User: The target is rhodniin, a thrombin inhibitor from Rhodnius prolixus: EGGEPCACPHALHRVCGSDGETYSNPCTLNCAKFNGKPELVKVHDGPCEPDEDEDVCQECDGDEYKPVCGSDDITYDNNCRLECASISSSPGVELKHEGPCRT

The starting design is an 85-residue minibinder: NLILFIVLLKMIRQIFSVPAGTEKGNKMRYKYYKRLRRTLRYNSKRISLEQLRELIRFVKKNYNMKDPFASLIVRILEKMAKKKQ

Here is the predicted structure of the unmutated complex.
Amino acid sequence: EGGEPCACPHALHRVCGSDGETYSNPCTLNCAKFNGKPELVKVHDGPCEPDEDEDVCQECDGDEYKPVCGSDDITYDNNCRLECASISSSPGVELKHEGPCRT
Amino acid sequence: NLILFIVLLKMIRQIFSVPAGTEKGNKMRYKYYKRLRRTLRYNSKRISLEQLRELIRFVKKNYNMKDPFASLIVRILEKMAKKKQ
């Protein structure tokens, strides 16, 4: 109890915070929480990973093949894949029509 | 976990507080979406079935389901809820 300064060990045990920052150990994350980020929580152990290779469309796995044509004239396997492309590889793509794009 | 639930609500709001329709805004939304997705993935055991249902209700009530961010967030939450049944 009290307002003593954060005195954290020099132990390296990186954790990823909900603010997207990597902290050197849980103590430094808690220090940040105490000193201005009261809603900060640990997302996981280890550093916040780079996002470049993550398959953000993984949640579409298992959906049926029901092709749709996007406004970018690309045929998507299903509407889920179109929506995922809309937030990532083809920003803003909209449904043009159901079924594959015309060949 | 109540603190995590509150954090997740704020993360969802953060995505939609960014103006849509510009390239810069869409990139920022995507960044925040990835943080939310990561938090859900790593913490699925700390989120109760009822909390997942509340998050789904919150998104459907507050945001347009034609928005692909909203649609995909609900899809993640529904798949997580199905696994807990």
């Amino acid at each position: 109890e009290g307002g003593e300064p954060c005195a954290c060990p020099h132990a390296l045990h990186r954790v990823c915070g909900s603010d997207g920052e990597t902290y050197s150990n849980p103590c430094t994350l808690n220090c940040a929480k105490f000193n201005g980020k009261p809603e900060l929580v640990k997302v996981h152990d280890g550093p916040c990973e780079p996002d470049e290779d993550e398959d953000v469309c993984q949640e579409c796995d298992g959906d049926e093949y029901k092709p749709v044509c996007g406004s970018d004239d690309i045929t998507y396997d299903n509407n889920c894949r179109l929506e995922c492309a809309s937030i990532s590889s083809s920003p803003g793509v909209e449904l043009k029509h159901e079924g594959p794009c015309r060949t | 976990n109540l603190i995590l639930f509150i954090v997740l609500l704020k993360m969802i709001r953060q995505i939609f507080s960014v103006p849509a329709g510009t390239e810069k805004g869409n990139k920022m939304r995507y960044k925040y979406y990835k943080r939310l997705r990561r938090t859900l993935r790593y913490n699925s055991k700390r989120i109760s079935l009822e909390q997942l249902r509340e998050l789904i209700r919150f998104v459907k009530k507050n945001y347009n389901m034609k928005d692909p961010f909203a649609s995909l967030i609900v899809r993640i939450l529904e798949k997580m809820a199905k696994k807990k049944q």

Where does it sit?

Expert: Binder helices 1 and 2 meet the target around Val41, Val43 and His44. Helices 2 and 4 cover the target's Val56 and Ile87, along with its acidic Glu54, Glu59, Asp63 and Glu83. All structures and outcomes here are computed predictions, with no binding measurements behind them.

User: What does leucine in place of binder Arg38 do?

Expert: The variant ties with the starting design in silico, so arginine stays. On helix 2, leucine keeps the contact with target His44 and adds Glu49, while binder Lys10 loses its salt bridge to target Glu39.

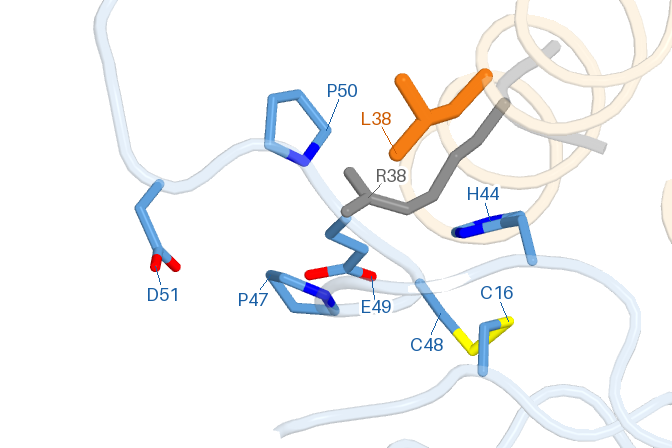
Leucine (orange) in place of binder Arg38 (gray), with target residues including His44, Glu49 and Pro50 in blue. Each close-up shows one of several predicted models, with close polar atoms joined by dashes; some don't hold up in repeat predictions, and the text doesn't count them.

User: And arginine in place of Asn26?

Expert: It outperforms the start in silico and becomes the working design. Asparagine has no steady target contact, whereas arginine reaches from helix 2 to target Pro91. Its length probably extends the interface.

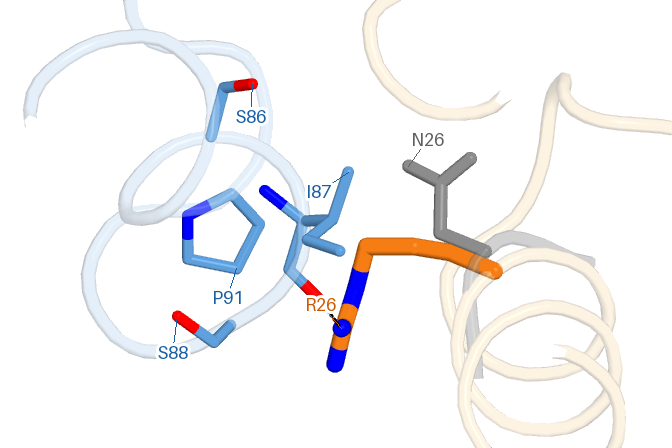
Arginine in place of Asn26, near target Ile87 and Pro91.

User: What about proline in place of Val18, phenylalanine in place of Tyr30, leucine in place of Arg38 and aspartate in place of Glu50?

Expert: Together they make no appreciable difference in silico and are not kept. Binder positions 18 and 50 have no steady target contact, and either ring at 30 lies against target Val56, Ile87 and Ser88. Leucine gives up hydrogen bonds to the target backbone but packs along Cys48 to Pro50.

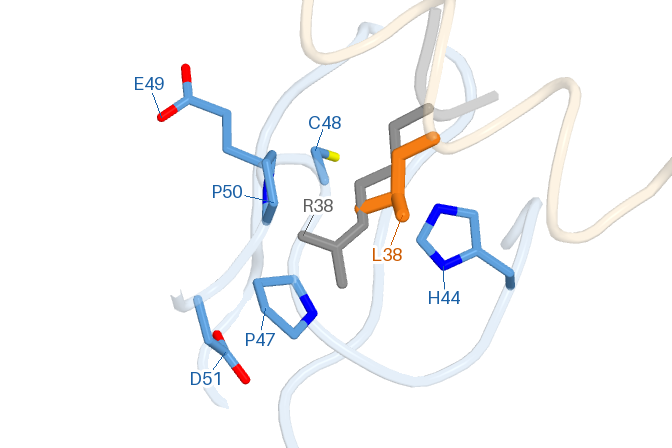
Leucine in place of Arg38, beside target Cys48, Glu49 and Pro50.

User: How about asparagine in place of Arg35, leucine in place of Tyr42, serine in place of Asn43 and glutamate in place of Ser71?

Expert: This variant underperforms the working design by a wide margin in silico. Binder position 43 loses its hydrogen bond to the backbone of target Val43. On helix 4, glutamate puts a negative charge beside target Glu83, where serine makes a hydrogen bond. Either could hurt, but neither is isolated.

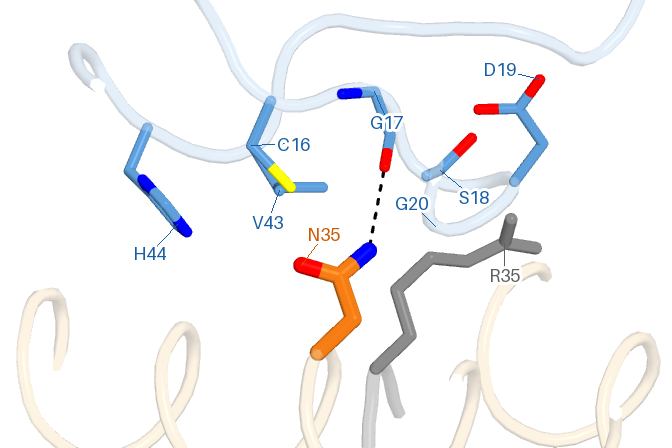
Asparagine in place of Arg35, near target Gly17 and Gly20.

User: And glutamate in place of Ile3, aspartate in place of Thr39, tyrosine in place of Arg46 and histidine in place of Phe69?

Expert: In silico, the set underperforms. Aspartate gains a hydrogen bond to target His44, but glutamate and histidine bring polar groups against target Val41 and Ile87, respectively. Those hydrophobic partners may prefer the original side chains, though no single substitution can be blamed.

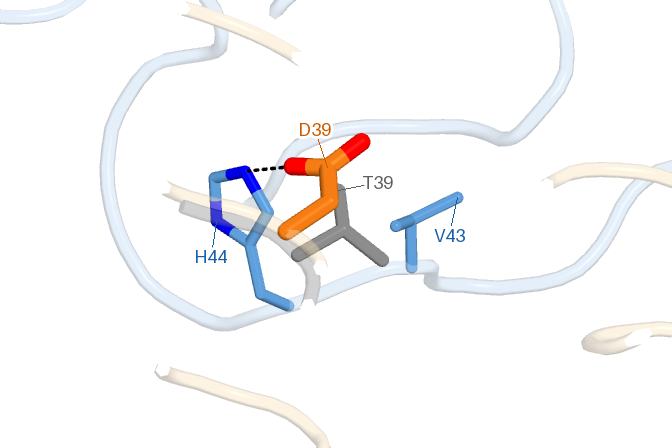
Aspartate in place of Thr39, beside target Val43 and His44.

User: What happens with methionine in place of Arg37?

Expert: It underperforms in silico. This helix 2 arginine forms salt bridges with target Glu54 and Glu59 and a hydrogen bond to the Asp55 backbone. Methionine only grazes Glu59. Binder Arg41 picks up that salt bridge, apparently without making up the loss in this design.

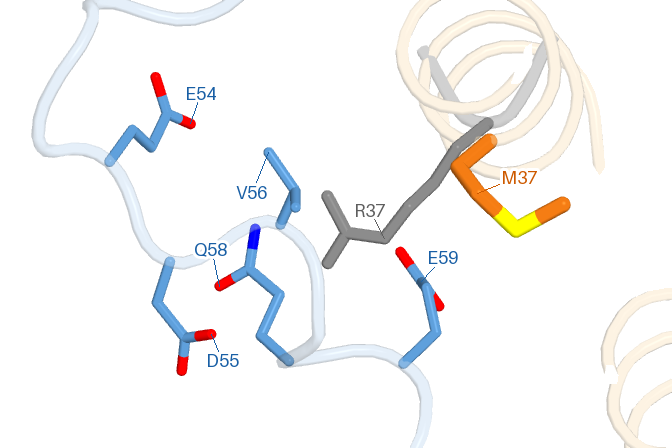
Methionine in place of Arg37, near target Glu54, Asp55 and Glu59.

User: And phenylalanine in place of Arg38?

Expert: The variant underperforms in silico. The ring rests on target His44 and Cys48 to Pro50, but arginine's hydrogen bonds to the Pro47 and Glu49 backbone disappear. Leucine also lacks them without an evident penalty, so the ring's bulk or shape may be the trouble.

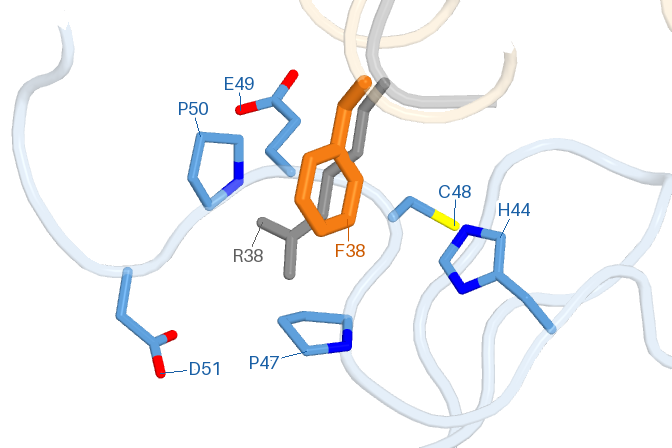
Phenylalanine in place of Arg38, beside target His44, Glu49 and Pro50.

User: What about tyrosine in place of Pro68?

Expert: That underperforms in silico too. Proline on helix 4 touches target Glu83 and Ile87, while tyrosine reaches Cys60 and hydrogen-bonds to the backbone of Cys80 and Cys84. Binder Arg26, Tyr33 and Ser71 each lose a contact, suggesting that accommodating the ring disturbs the surrounding fit.

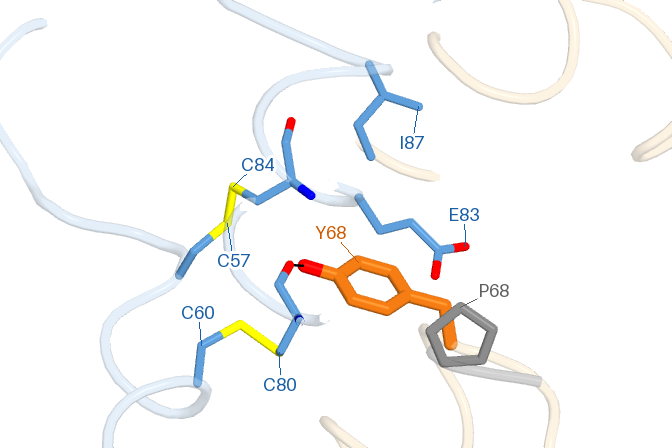
Tyrosine in place of Pro68, with the old binder overlaid on the new pose, near target Cys80, Glu83 and Cys84.

User: How about phenylalanine in place of Tyr30, methionine in place of Arg37, leucine in place of Arg38 and lysine in place of Leu49?

Expert: This combination outperforms the working design in silico, and all four are carried forward. Phenylalanine retains tyrosine's partners, methionine leans on target Glu59, and leucine meets target His44, Glu49 and Pro50. Lysine, on helix 3, has no steady target contact. Binder Arg41 takes over the salt bridge to target Glu59, but it also does so with methionine alone, so the contacts leave the gain unexplained.

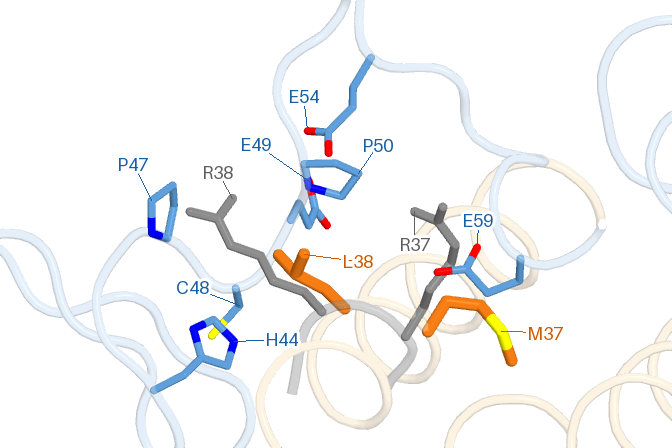
Leucine in place of Arg38 and methionine in place of Arg37, near target His44, Pro50 and Glu59.

User: What does histidine in place of Arg75 do?

Expert: In silico it outperforms, and it joins the working design. Both side chains reach from helix 4 to target Cys80, but histidine exchanges a salt bridge with Glu83 for a hydrogen bond to Asp63. A compact polar ring may fit this spot better.

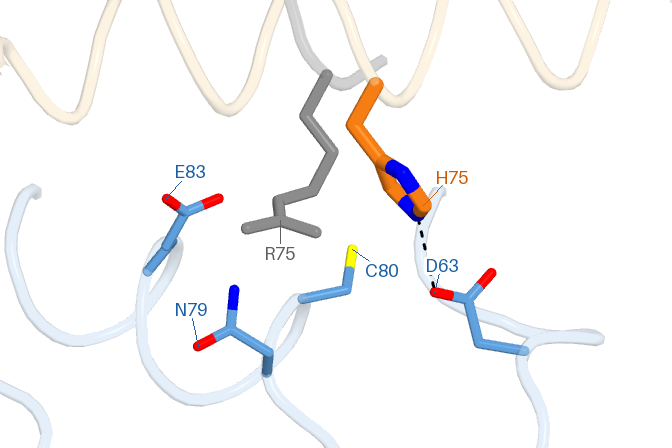
Histidine in place of Arg75, among target Asp63, Cys80 and Glu83.

User: And arginine in place of Leu38?

Expert: The two are about level in silico, so leucine stays. Arginine trades some packing for hydrogen bonds to the backbone of target Pro47 and Cys48 and a salt bridge with Glu54, seemingly an even exchange.

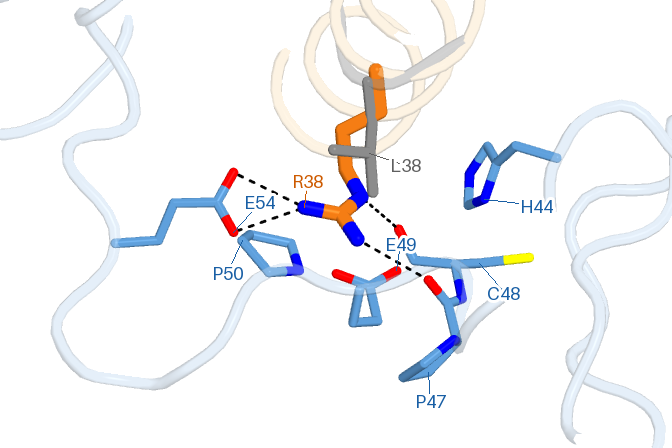
Arginine in place of Leu38, near target Pro47, Cys48 and Glu54.

User: What about phenylalanine in place of Lys79?

Expert: It underperforms in silico. This helix 4 lysine donates hydrogen bonds to the backbone of target Glu59 and Asp61 and pairs with Asp63. Phenylalanine touches target Glu59 and Gly62 but offers neither a donor nor a charge, which this acidic loop probably favors.

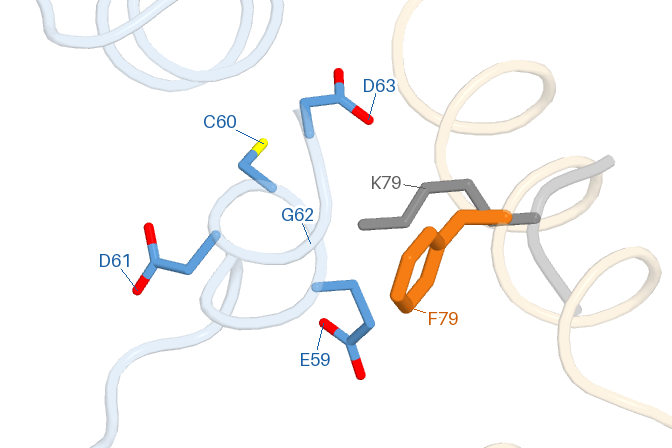
Phenylalanine in place of Lys79, beside target Glu59, Asp61 and Asp63.

User: How do tyrosine in place of Phe30, phenylalanine in place of Lys34, threonine in place of Arg35 and methionine in place of His75 fare?

Expert: They underperform heavily in silico. Binder position 30 loses contact with target Val56, position 35 loses its salt bridge to target Glu49 and hydrogen bond to Gly20, and position 75 no longer hydrogen-bonds to target Asp63. Each substitution's share is unknown.

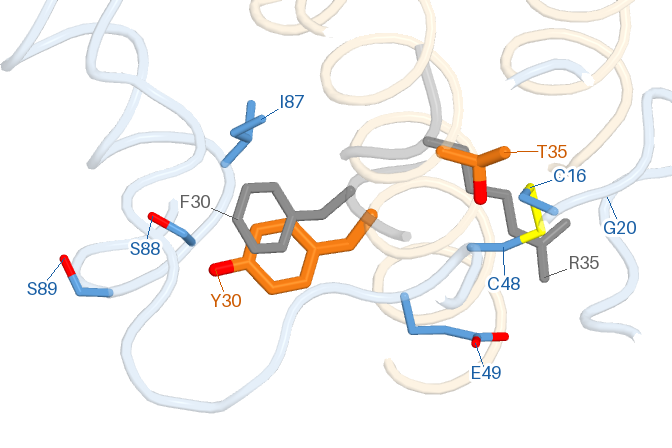
Tyrosine in place of Phe30 and threonine in place of Arg35, near target Gly20, Glu49 and Ile87.

User: And glutamine in place of Arg35?

Expert: It matches the working design in silico and is not adopted. Glutamine lies against target Cys48 and Glu49 without arginine's salt bridge or hydrogen bond. Binder Lys31 now pairs with target Glu49, which may compensate.

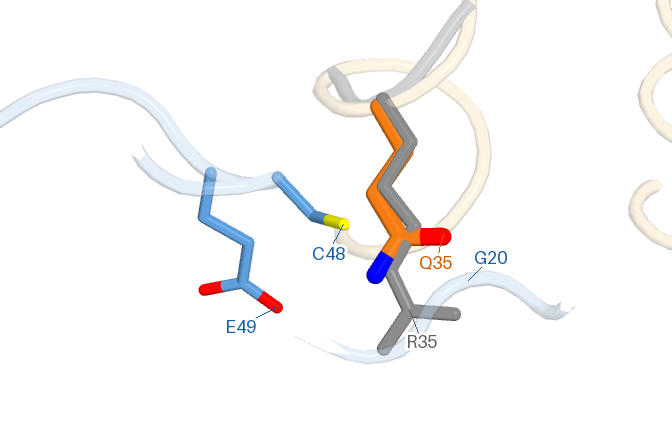
Glutamine in place of Arg35, near target Gly20, Cys48 and Glu49.

User: What happens with asparagine in place of Thr39?

Expert: In silico, the variant underperforms. Threonine on helix 2 only brushes target Val43 and His44. Asparagine settles against His44 while binder Leu38 loses that contact, so the larger side chain may unsettle its neighbor.

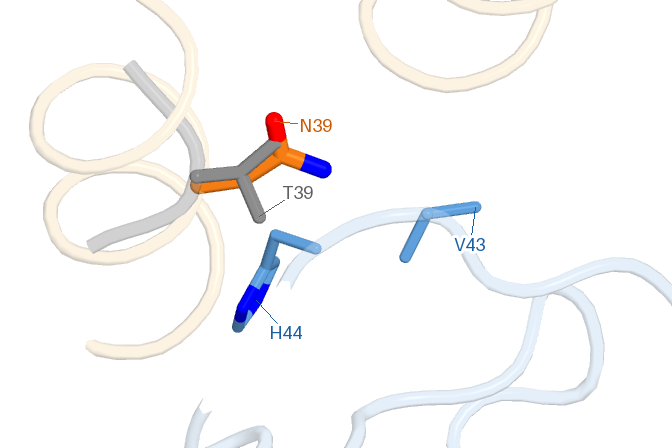
Asparagine in place of Thr39, beside target Val43 and His44.

User: And methionine in place of Tyr33?

Expert: It underperforms sharply in silico. Either residue reaches from helix 2 to target Ile87, although binder Met37 and Lys79 lose some packing in the variant. The rigid ring may brace the interface, but the contacts do not explain so large a drop.

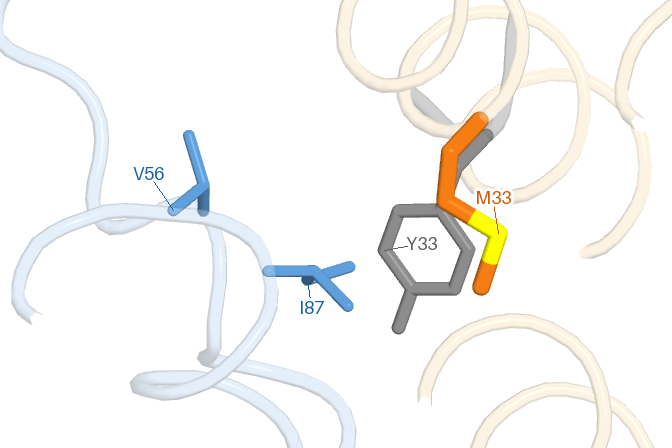
Methionine in place of Tyr33, near target Val56 and Ile87.

User: What about valine in place of Phe30, tryptophan in place of Asn43, alanine in place of Phe69 and methionine in place of Lys79?

Expert: The variant greatly underperforms in silico, and its placement is too uncertain to describe new contacts. It removes two rings that cover target Ile87 and the side chains that hydrogen-bond to target Val43, Glu59 and Asp61. Losing these together plausibly explains the result.

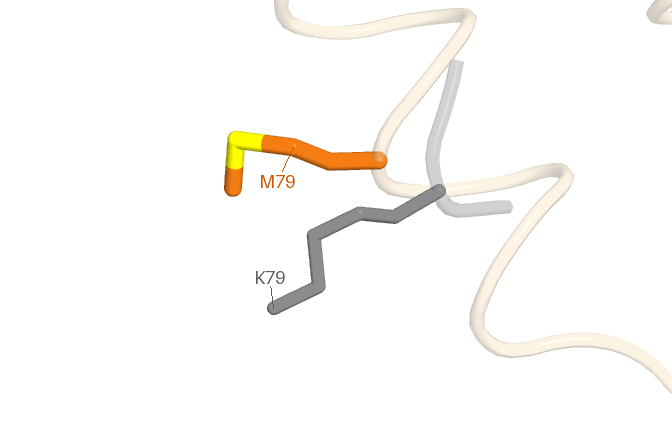
Methionine in place of Lys79, with the old binder overlaid on the new pose and no target residue near enough to draw.

User: And tyrosine in place of Phe30 on its own?

Expert: That underperforms in silico. Both rings contact target Val56, Ile87 and Ser88, and the added hydroxyl finds no hydrogen bond on the target. It may be costly to bury, or may shift helix 2, where binder Arg35, Met37 and Leu38 lose contacts.

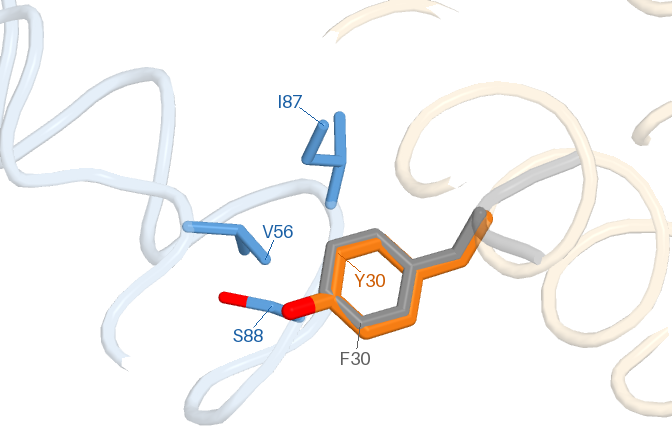
Tyrosine in place of Phe30, beside target Val56, Ile87 and Ser88.

User: How about tyrosine in place of Arg26, valine in place of Leu38, valine in place of Pro68 and serine in place of Phe69?

Expert: As a group they underperform in silico. Binder position 26 loses its hydrogen bond to the backbone of target Ile87, position 68 leaves that residue, and serine hardly reaches it. Binder position 38 also loses target His44. Uncovering Ile87 is a plausible cause, though not an isolated one.

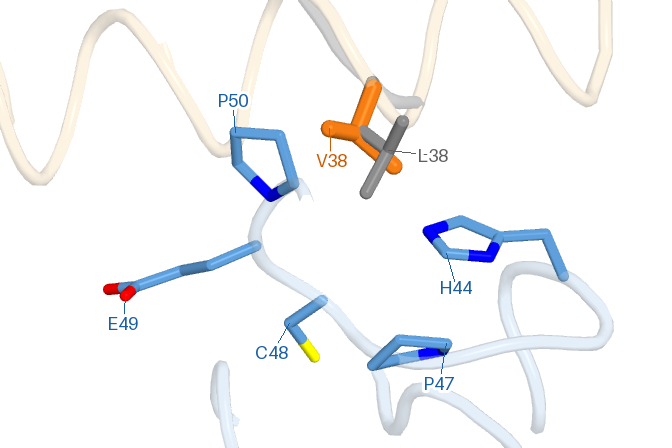
Valine in place of Leu38, near target His44, Glu49 and Pro50.

User: Which design is best overall?

Expert: The working design with Arg26, Phe30, Met37, Leu38, Lys49 and His75 far outperforms the start in silico, and its interface is confidently predicted. Its sequence is: NLILFIVLLKMIRQIFSVPAGTEKGRKMRFKYYKRLMLTLRYNSKRISKEQLRELIRFVKKNYNMKDPFASLIVHILEKMAKKKQ

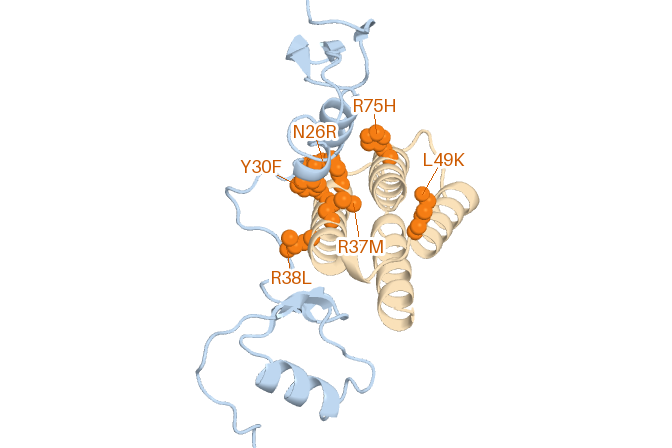
The final complex, with the target pale blue, the binder pale orange and side chains that differ from the start as orange spheres.

User: What does this target want from a binder?

Expert: The predictions favor hydrophobic cover over target Val56 and Ile87, supplied by binder Phe30, Tyr33, Pro68, Phe69 and Leu72. Single substitutions support phenylalanine over tyrosine at 30 in the final design, tyrosine over methionine at 33 and proline over tyrosine at 68. Arginine at 26 extends this patch to target Pro91.

Around it, they favor hydrogen-bond donors and positive charge facing acidic residues: binder His75 and Lys79 at target Asp63, and binder Arg41 at target Glu54 and Glu59. Arginine is not always preferred, since histidine outperforms it at binder position 75, and glutamine at 35 and leucine at 38 match it.

The predictions argue against phenylalanine at binder positions 38 or 79, asparagine at 39 and methionine at 37 introduced alone. Less certainly, because the evidence comes from combined substitutions, they disfavor an acid facing target Glu83, losing binder Asn43's hydrogen bond to the target backbone, and small or polar replacements for the rings over target Ile87.